Interviewer: The target is the molybdopterin synthase sulfur carrier subunit from a BD1-7 clade bacterium: MIRVLFFAKLREDLGVESLDIGFDSDIQSIHDIIARIRDQRGNDFADNITADGIVTALNHQIVKGNLPVNDGDEVAFFPPVSGG

The starting nanobody, numbered sequentially, is: QVQLQESGGGLVQAGGSLKLSCTASGLVSSLETMGWFRQIARKKREFVASILLEYGMRNYLDSVKGRFIISRDDAKNTLYLQMNSLKPEDTAVYYCAAVGVMSFSEDSEDWDYWGQGTQVTVSS

Backbone model:
């Protein structure tokens, strides 16, 4: 399983603080996780976590790009950072 | 209302290690992000690493990933930077910084509180 977390305004807007995504041969990268979420939760949900300024973390480290994932990994999405 | 004090700097040979500390005092409950910047003479302060205090999410300058480890002792209000495999280009004055909001900014102008700096010198 991969644990997916949503923080701050994303958590409020999506109404979900976490999801568990099954780790199988179709899940190899962060983009595959997003594709699975789009399939399970719909386009509006997935568009919110892929909008400009969304910050992604993998295993408590902020990352950029489509990184590979492993079983037991944690992926987090943060909204665009505001100054206040 | 927040004071930051760095320690642990010094002279080390290339390939060596140092651990920097930053103790926060004052209104520390207002802080949400802490980090480290460094300054090489006459240049802008360069982002090194940061951590979101509540969530523990960390961000690193690409050139220090895998060599530097940012961490925090919540009980002591102390931020650390473990610097391994040091290179001459890591020579700089290292500053502890903090801000009262969740921030992923690498721009020094977005940070409100600063320490006095501690010198790290890496000899070849």
């Amino acid at each position: 399983m991969i644990r997916v977390l949503f923080f701050a305004k994303l958590r409020e807007d999506l109404g979900v603080e976490s999801l568990d995504i099954g780790f199988d041969s179709d899940i190899q990268s962060i983009h595959d996780i997003i594709a699975r979420i789009r399939d399970q939760r719909g386009n509006d949900f997935a568009d919110n976590i892929t909008a400009d300024g969304i910050v992604t973390a993998l295993n408590h480290q902020i990352v950029k790009g489509n990184l590979p994932v492993n079983d037991g990994d944690e992926v987090a999405f943060f909204p665009p950072v505001s100054g206040g | 209302q927040v004071q930051l004090q760095e320690s642990g700097g010094g002279l080390v040979q290339a390939g060596g290690s140092l651990k920097l500390s930053c103790t926060a005092s004052g209104l520390v409950s207002s802080l949400e992000t802490m980090g480290w910047f460094r300054q090489i003479a006459r240049k802008k302060r360069e982002f090194v690493a940061s951590i979101l205090l509540e969530y523990g999410m960390r961000n690193y300058l690409d050139s220090v990933k895998g060599r530097f480890i940012i961490s925090r002792d919540d009980a002591k209000n102390t931020l650390y930077l473990q610097m391994n495999s040091l290179k001459p280009e890591d020579t700089a004055v290292y500053y502890c910084a903090a801000v009262g909001v969740m921030s992923f900014s690498e721009d020094s102008e977005d940070w409100d509180y600063w320490g006095q700096g501690t010198q790290v010198t890496v000899s070849s």

Designer: Every structure and outcome here comes from prediction, and no affinity is measured.

Interviewer: Binder Gly56, in CDR2, grazes target His60. Does G56N leave predicted binding unchanged?

Designer: Yes, essentially. Asparagine also only brushes His60, so the parent sequence stays.

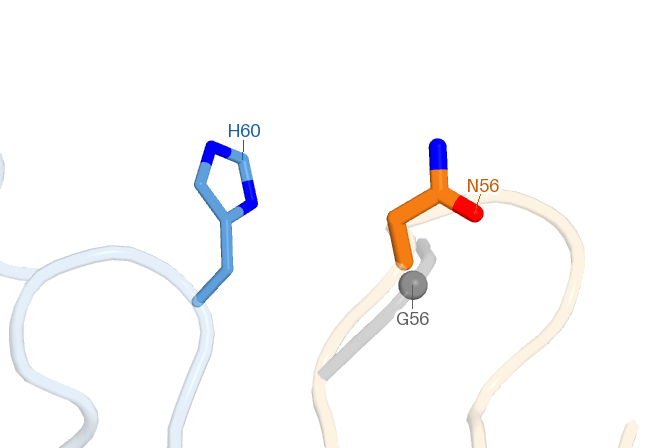
G56N beside target His60, with the old side chain gray, the new one orange and target residues blue. Throughout, dashed lines are the polar contacts of just the one model drawn; the discussion ignores those that don't recur across predictions.

Interviewer: Next come M57T and F104R. Met57 rests against target Phe7, His60 and Phe78, and CDR3's Phe104 against target Val55, Ile62, Phe78 and Val81. Does this variant retain less predicted affinity than the parent sequence?

Designer: Yes, less, and it has no reliable pose. Polar and charged side chains probably suit this greasy surface poorly.

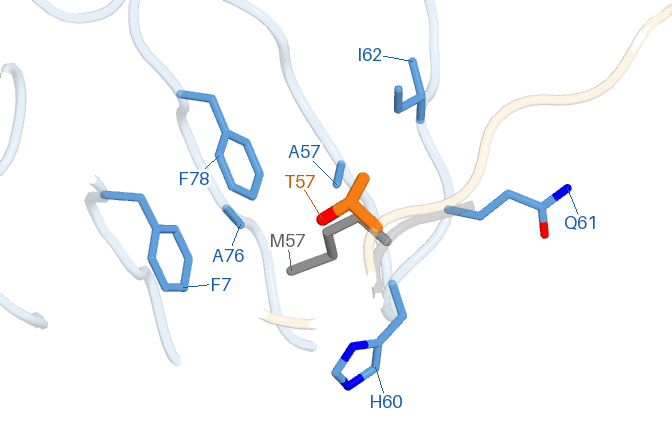
M57T near target Phe7, His60 and Phe78.

Interviewer: G56L, M57Q and F104I replace the glycine by target His60 and those same two hydrophobic residues. Claim: this variant is a better predicted binder. Agree or disagree?

Designer: Disagree; it fares worse, with uncertain placement. Glutamine may be too polar at 57, but no substitution is isolated.

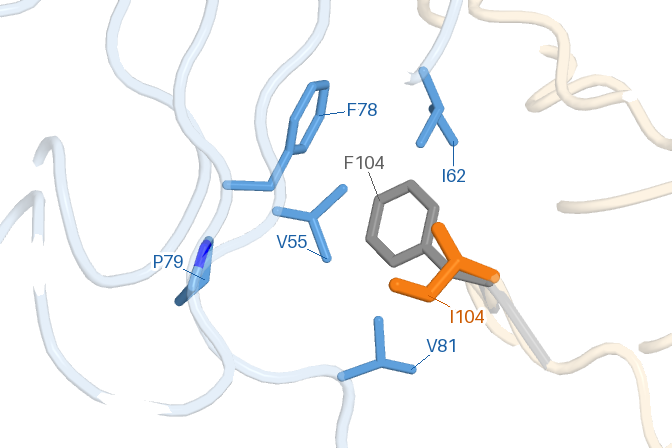
F104I, overlaid on the parent pose, near target Val55, Ile62 and Phe78.

Interviewer: Arg58 forms backbone hydrogen bonds with target His60 and Ile62, Ser103 skims target Val81, and Phe104 covers the hydrophobic patch. Do R58D, S103Y and F104Y strengthen predicted binding?

Designer: No, it weakens. Without a dependable pose, I cannot separate the charge reversal from the added bulk and polarity.

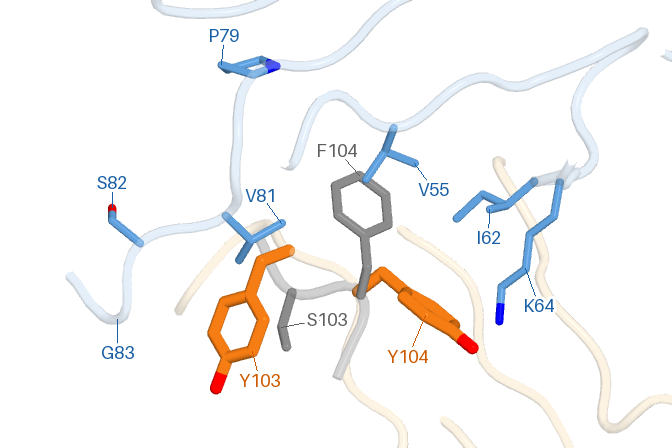
F104Y and S103Y, overlaid on the parent pose, near target Val55, Ile62 and Val81.

Interviewer: M57I, R58S and F104V alter both hydrophobic residues and the arginine paired with the target backbone. Is predicted binding unchanged?

Designer: No, it goes up, and this becomes the parent sequence. Ile57 trades target Phe7 for Ala57 and Ile62. Ser58 keeps the pairing and adds a hydrogen bond to His60's backbone. Val104 leaves Phe78, while it and Ser103 bond to target Ser82's backbone. Compact side chains may let the backbones approach, though the credit is shared.

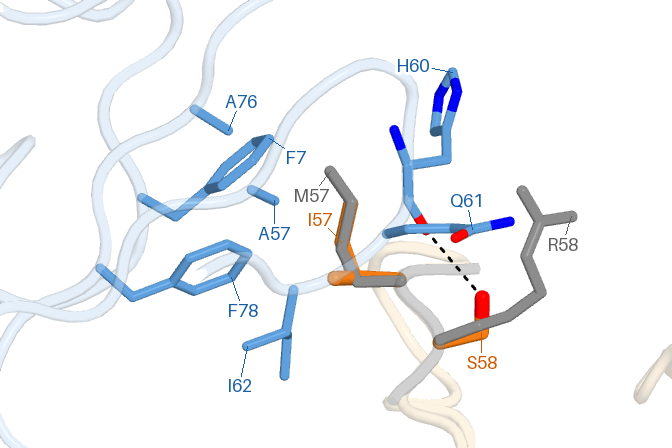
M57I and R58S near target Ala57, His60, Ile62 and Phe78.

Interviewer: Binder Asn59 leans on target Ile62. Does the N59V variant retain less predicted affinity?

Designer: Yes, far less, with no trustworthy pose. Valine's branching next to the backbone may fit badly beside the paired segment.

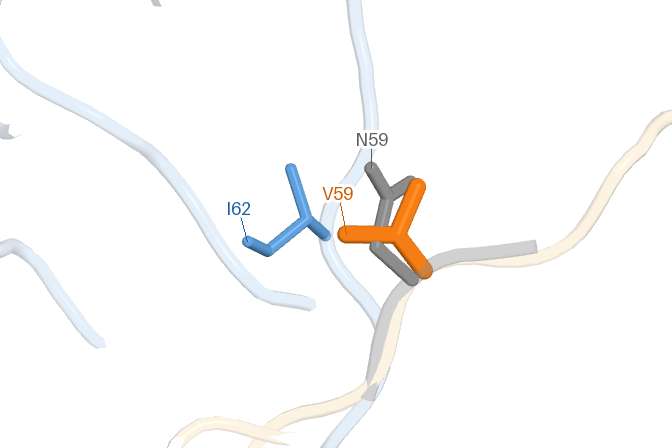
N59V beside target Ile62.

Interviewer: Now N59D, M102W and S105A. Asn59 meets target Ile62, Met102 touches target Phe78 and Val81 and bonds to Ser82's backbone, and Ser105 meets target Gly83. Would you agree this is a better predicted binder?

Designer: I disagree; it is far worse, and its placement is unresolved. Charge beside Ile62 or tryptophan's bulk could be responsible.

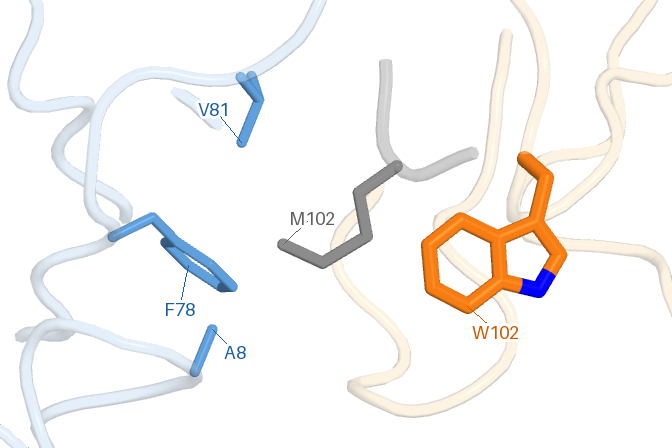
M102W, overlaid on the parent pose, near target Ala8, Phe78 and Val81.

Interviewer: Ile57 contacts target Ala57, His60, Ile62 and Phe78, Asn59 contacts Ile62, and Ser103 bonds to target Ser82. Do I57V, N59Q and S103G strengthen modelled binding?

Designer: No, it gets much weaker, without a settled pose. Trimming Ile57 and removing the serine hydroxyl may cost packing and a hydrogen bond.

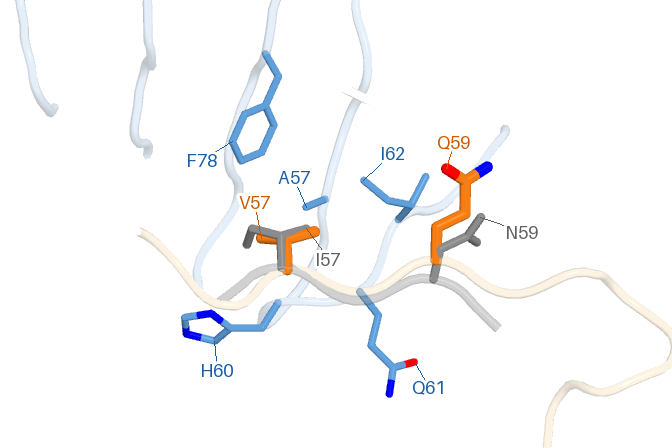
I57V and N59Q near target His60, Ile62 and Phe78.

Interviewer: Binder Tyr55 lies against target Phe7 and Phe78 and bonds to Ala8's backbone. Does Y55L leave predicted binding unchanged?

Designer: No, it rises, and Y55L joins the parent sequence. Leucine keeps only Phe7, but CDR3 shifts: Met102 pairs with target Val81's backbone, Val104 moves from Val81 to Pro80, and Ser103 loses its bond. A smaller hydrophobic residue may let both loops settle better.

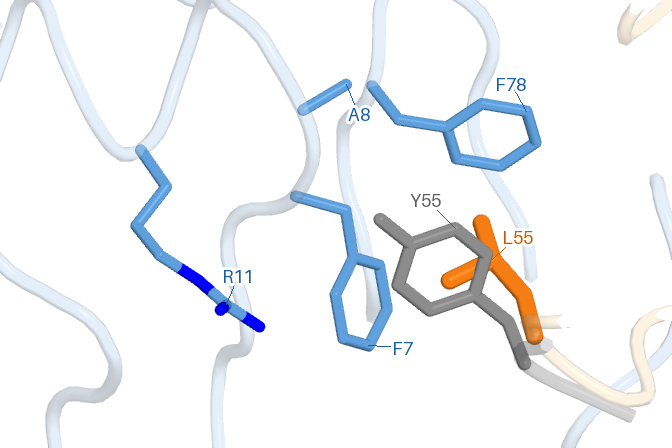
Y55L near target Phe7, Ala8 and Phe78.

Interviewer: Besides that backbone pairing, Met102 now touches target Phe78 and Pro80. Does the M102I variant retain less predicted affinity?

Designer: Yes, much less. Isoleucine touches only Val81, and the pairing disappears. Methionine's flexible, unbranched chain probably reaches where isoleucine cannot.

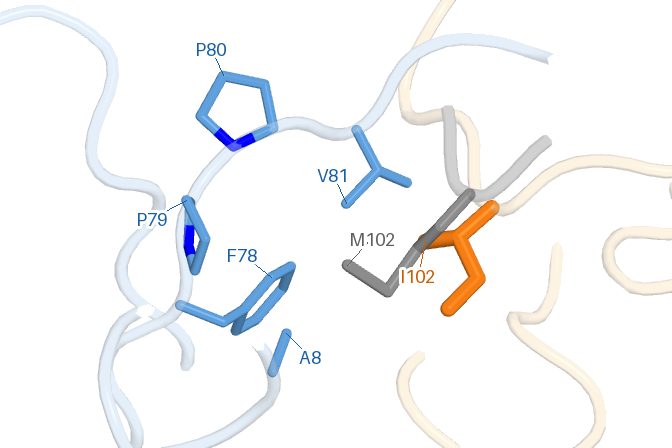
M102I near target Phe78, Pro80 and Val81.

Interviewer: Take M102I with S103L and D110Q. Met102 has those same contacts, Ser103 grazes target Val81, and Asp110 has no steady partner. Claim: predicted binding improves.

Designer: Disagree; it is far worse. Ile102 again meets only Val81. Leu103 and Gln110 merely skim the target's tail, and Ile57 adds target Gln61, apparently too little to replace methionine's contacts.

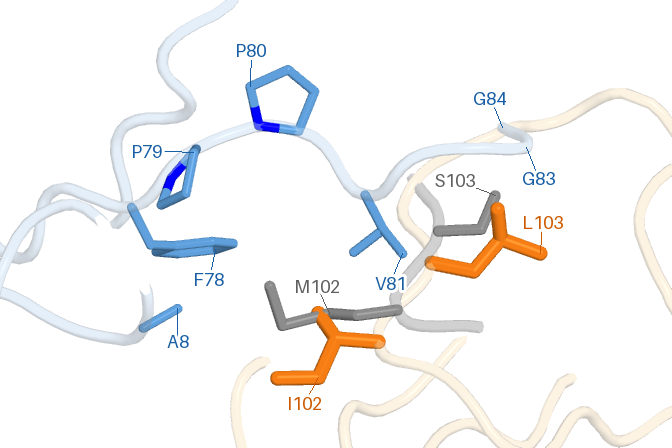
M102I and S103L near target Phe78, Val81 and Gly84.

Interviewer: Gly56 brushes target His60, and Val104 sits against target Val55, Ile62 and Pro80. Do G56D and V104L strengthen predicted binding?

Designer: No, it weakens. Asp56 gains a backbone hydrogen bond to His60, but Leu104 swaps Pro80 for Val81, and Met102 loses Phe78 and its pairing. The longer leucine may displace CDR3, though aspartate could contribute.

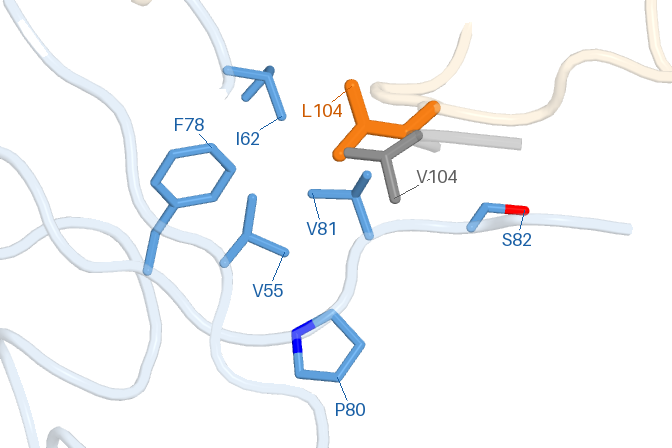
V104L near target Val55, Ile62, Pro80 and Val81.

Interviewer: Binder Leu55 rests on target Phe7. Is predicted binding unchanged by L55S?

Designer: No, it falls sharply. Serine still touches Phe7, so the contacts alone do not explain it. Presumably a small polar group covers the ring poorly.

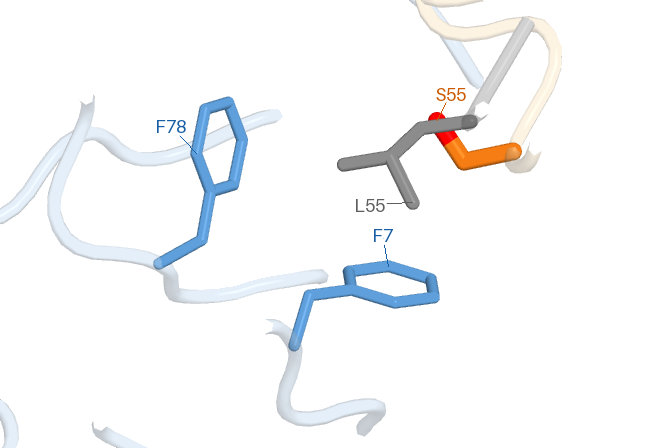
L55S near target Phe7 and Phe78.

Interviewer: V104F restores phenylalanine where valine meets target Val55, Ile62 and Pro80. Does this variant retain less predicted affinity?

Designer: Yes, far less. The ring reaches Phe78 and Val81, and binder Glu106 gains a salt bridge with target Lys64. However, binder Leu52 loses Phe78 and Met102 loses its pairing, suggesting the ring crowds its neighbours.

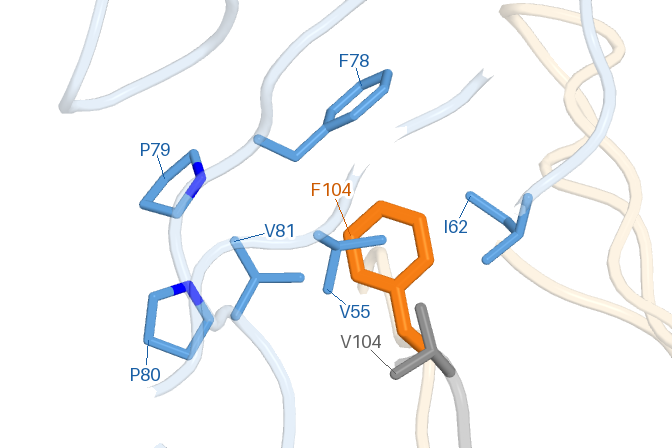
V104F near target Val55, Ile62, Phe78 and Val81.

Interviewer: G56N and N59L change the residues grazing target His60 and touching target Ile62. Claim: this is a better predicted binder.

Designer: Agree, and both enter the parent sequence. Asn56 makes a backbone hydrogen bond to His60, and Leu59 lies against Ile62. Leucine may supply hydrophobic contact without valine's early branching. G56N alone was neutral, which points toward N59L, but that was on an earlier parent.

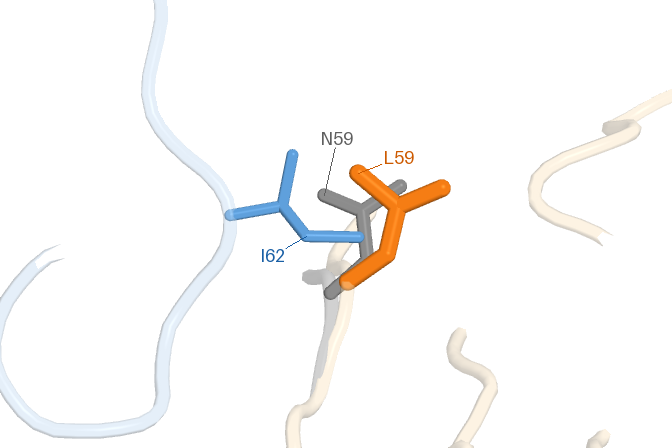
N59L beside target Ile62.

Interviewer: Leu55 now contacts target Phe7 and Phe78, Ser58 bonds to target His60 and Ile62, and Val104 touches Ile62 and Pro80. Do L55F, S58T and V104N strengthen predicted binding?

Designer: No, it is much weaker, with no clear pose. Renewed bulk at 55 or polarity at 104 might hurt, and threonine cannot be excluded.

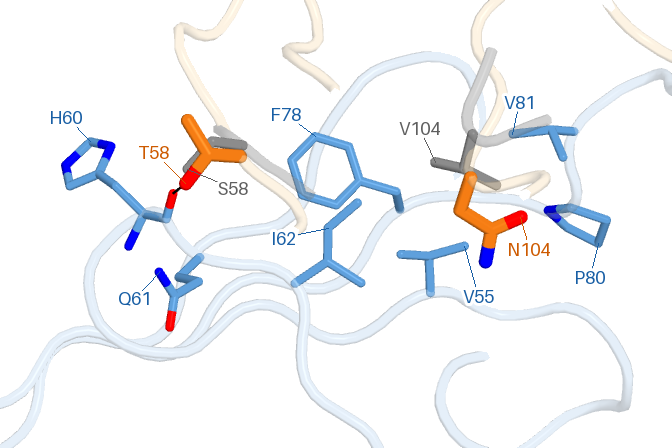
S58T and V104N near target His60, Ile62 and Pro80.

Interviewer: Leu52 touches target Phe78, Val104 touches target Ile62 and Pro80, and Asp110 now meets target Gly83. Do L52M, V104P and D110H leave predicted binding unchanged?

Designer: No, it drops steeply, and the pose is uncertain. Proline could distort CDR3, but the three effects are entangled.

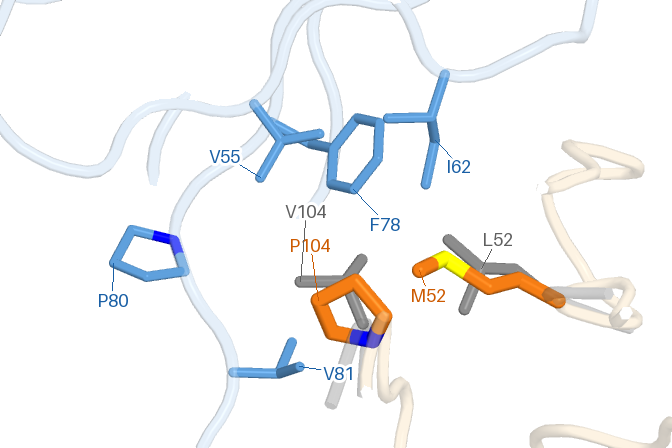
V104P and L52M near target Ile62, Phe78 and Pro80.

Interviewer: Ser58 bonds to target His60 and Ile62, while Met102 touches target Phe78 and pairs with Val81. With S58G and M102F, does the variant retain less predicted affinity?

Designer: Yes, far less. Gly58 keeps its backbone pairing but lacks serine's extra bond. Phe102 only rests on Val81, and Leu55 loses Phe78. The resemblance to M102I suggests methionine's shape matters, though glycine may share the blame.

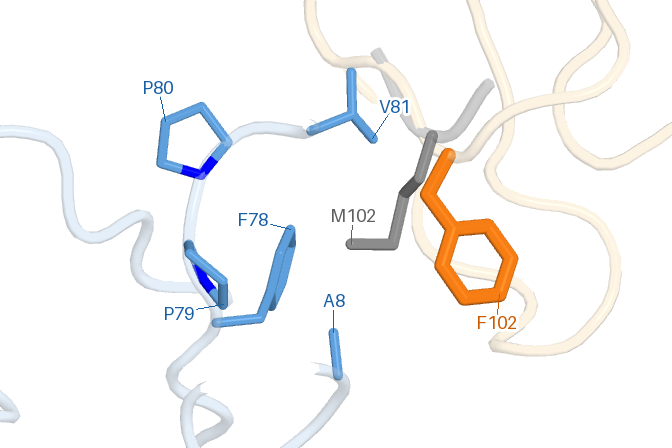
M102F near target Phe78, Pro80 and Val81.

Interviewer: Which design comes out best overall?

Designer: The one carrying Y55L, G56N, M57I, R58S, N59L and F104V. It is predicted to bind far better than the start, with a moderately confident interface: QVQLQESGGGLVQAGGSLKLSCTASGLVSSLETMGWFRQIARKKREFVASILLELNISLYLDSVKGRFIISRDDAKNTLYLQMNSLKPEDTAVYYCAAVGVMSVSEDSEDWDYWGQGTQVTVSS

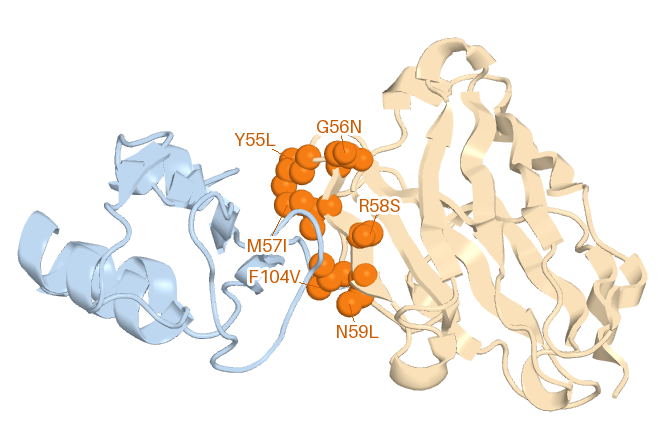
The final complex, with the target pale blue, the binder pale orange and side chains differing from the start as orange spheres.

Interviewer: What does this target want from a binder?

Designer: The predictions favor aliphatic side chains over its hydrophobic surface, held by backbone hydrogen bonds. In CDR2, that means Leu55 on target Phe7 and Phe78, with Leu52 and Ile57 also on Phe78 and Leu59 on target Ile62. Ser58 pairs with target His60 and Ile62, and Asn56 adds a bond to His60. In CDR3, flexible Met102 reaches target Phe78 while pairing with Val81, and compact Val104 sits against Ile62 and Pro80.

Single substitutions argue against serine at binder position 55, valine at 59, isoleucine at 102 and phenylalanine at 104. Combined variants suggest, less firmly, avoiding polar residues at 57 and 104 and aromatic rings at 102. Extra contacts are not favored when they come at the cost of Met102's backbone pairing.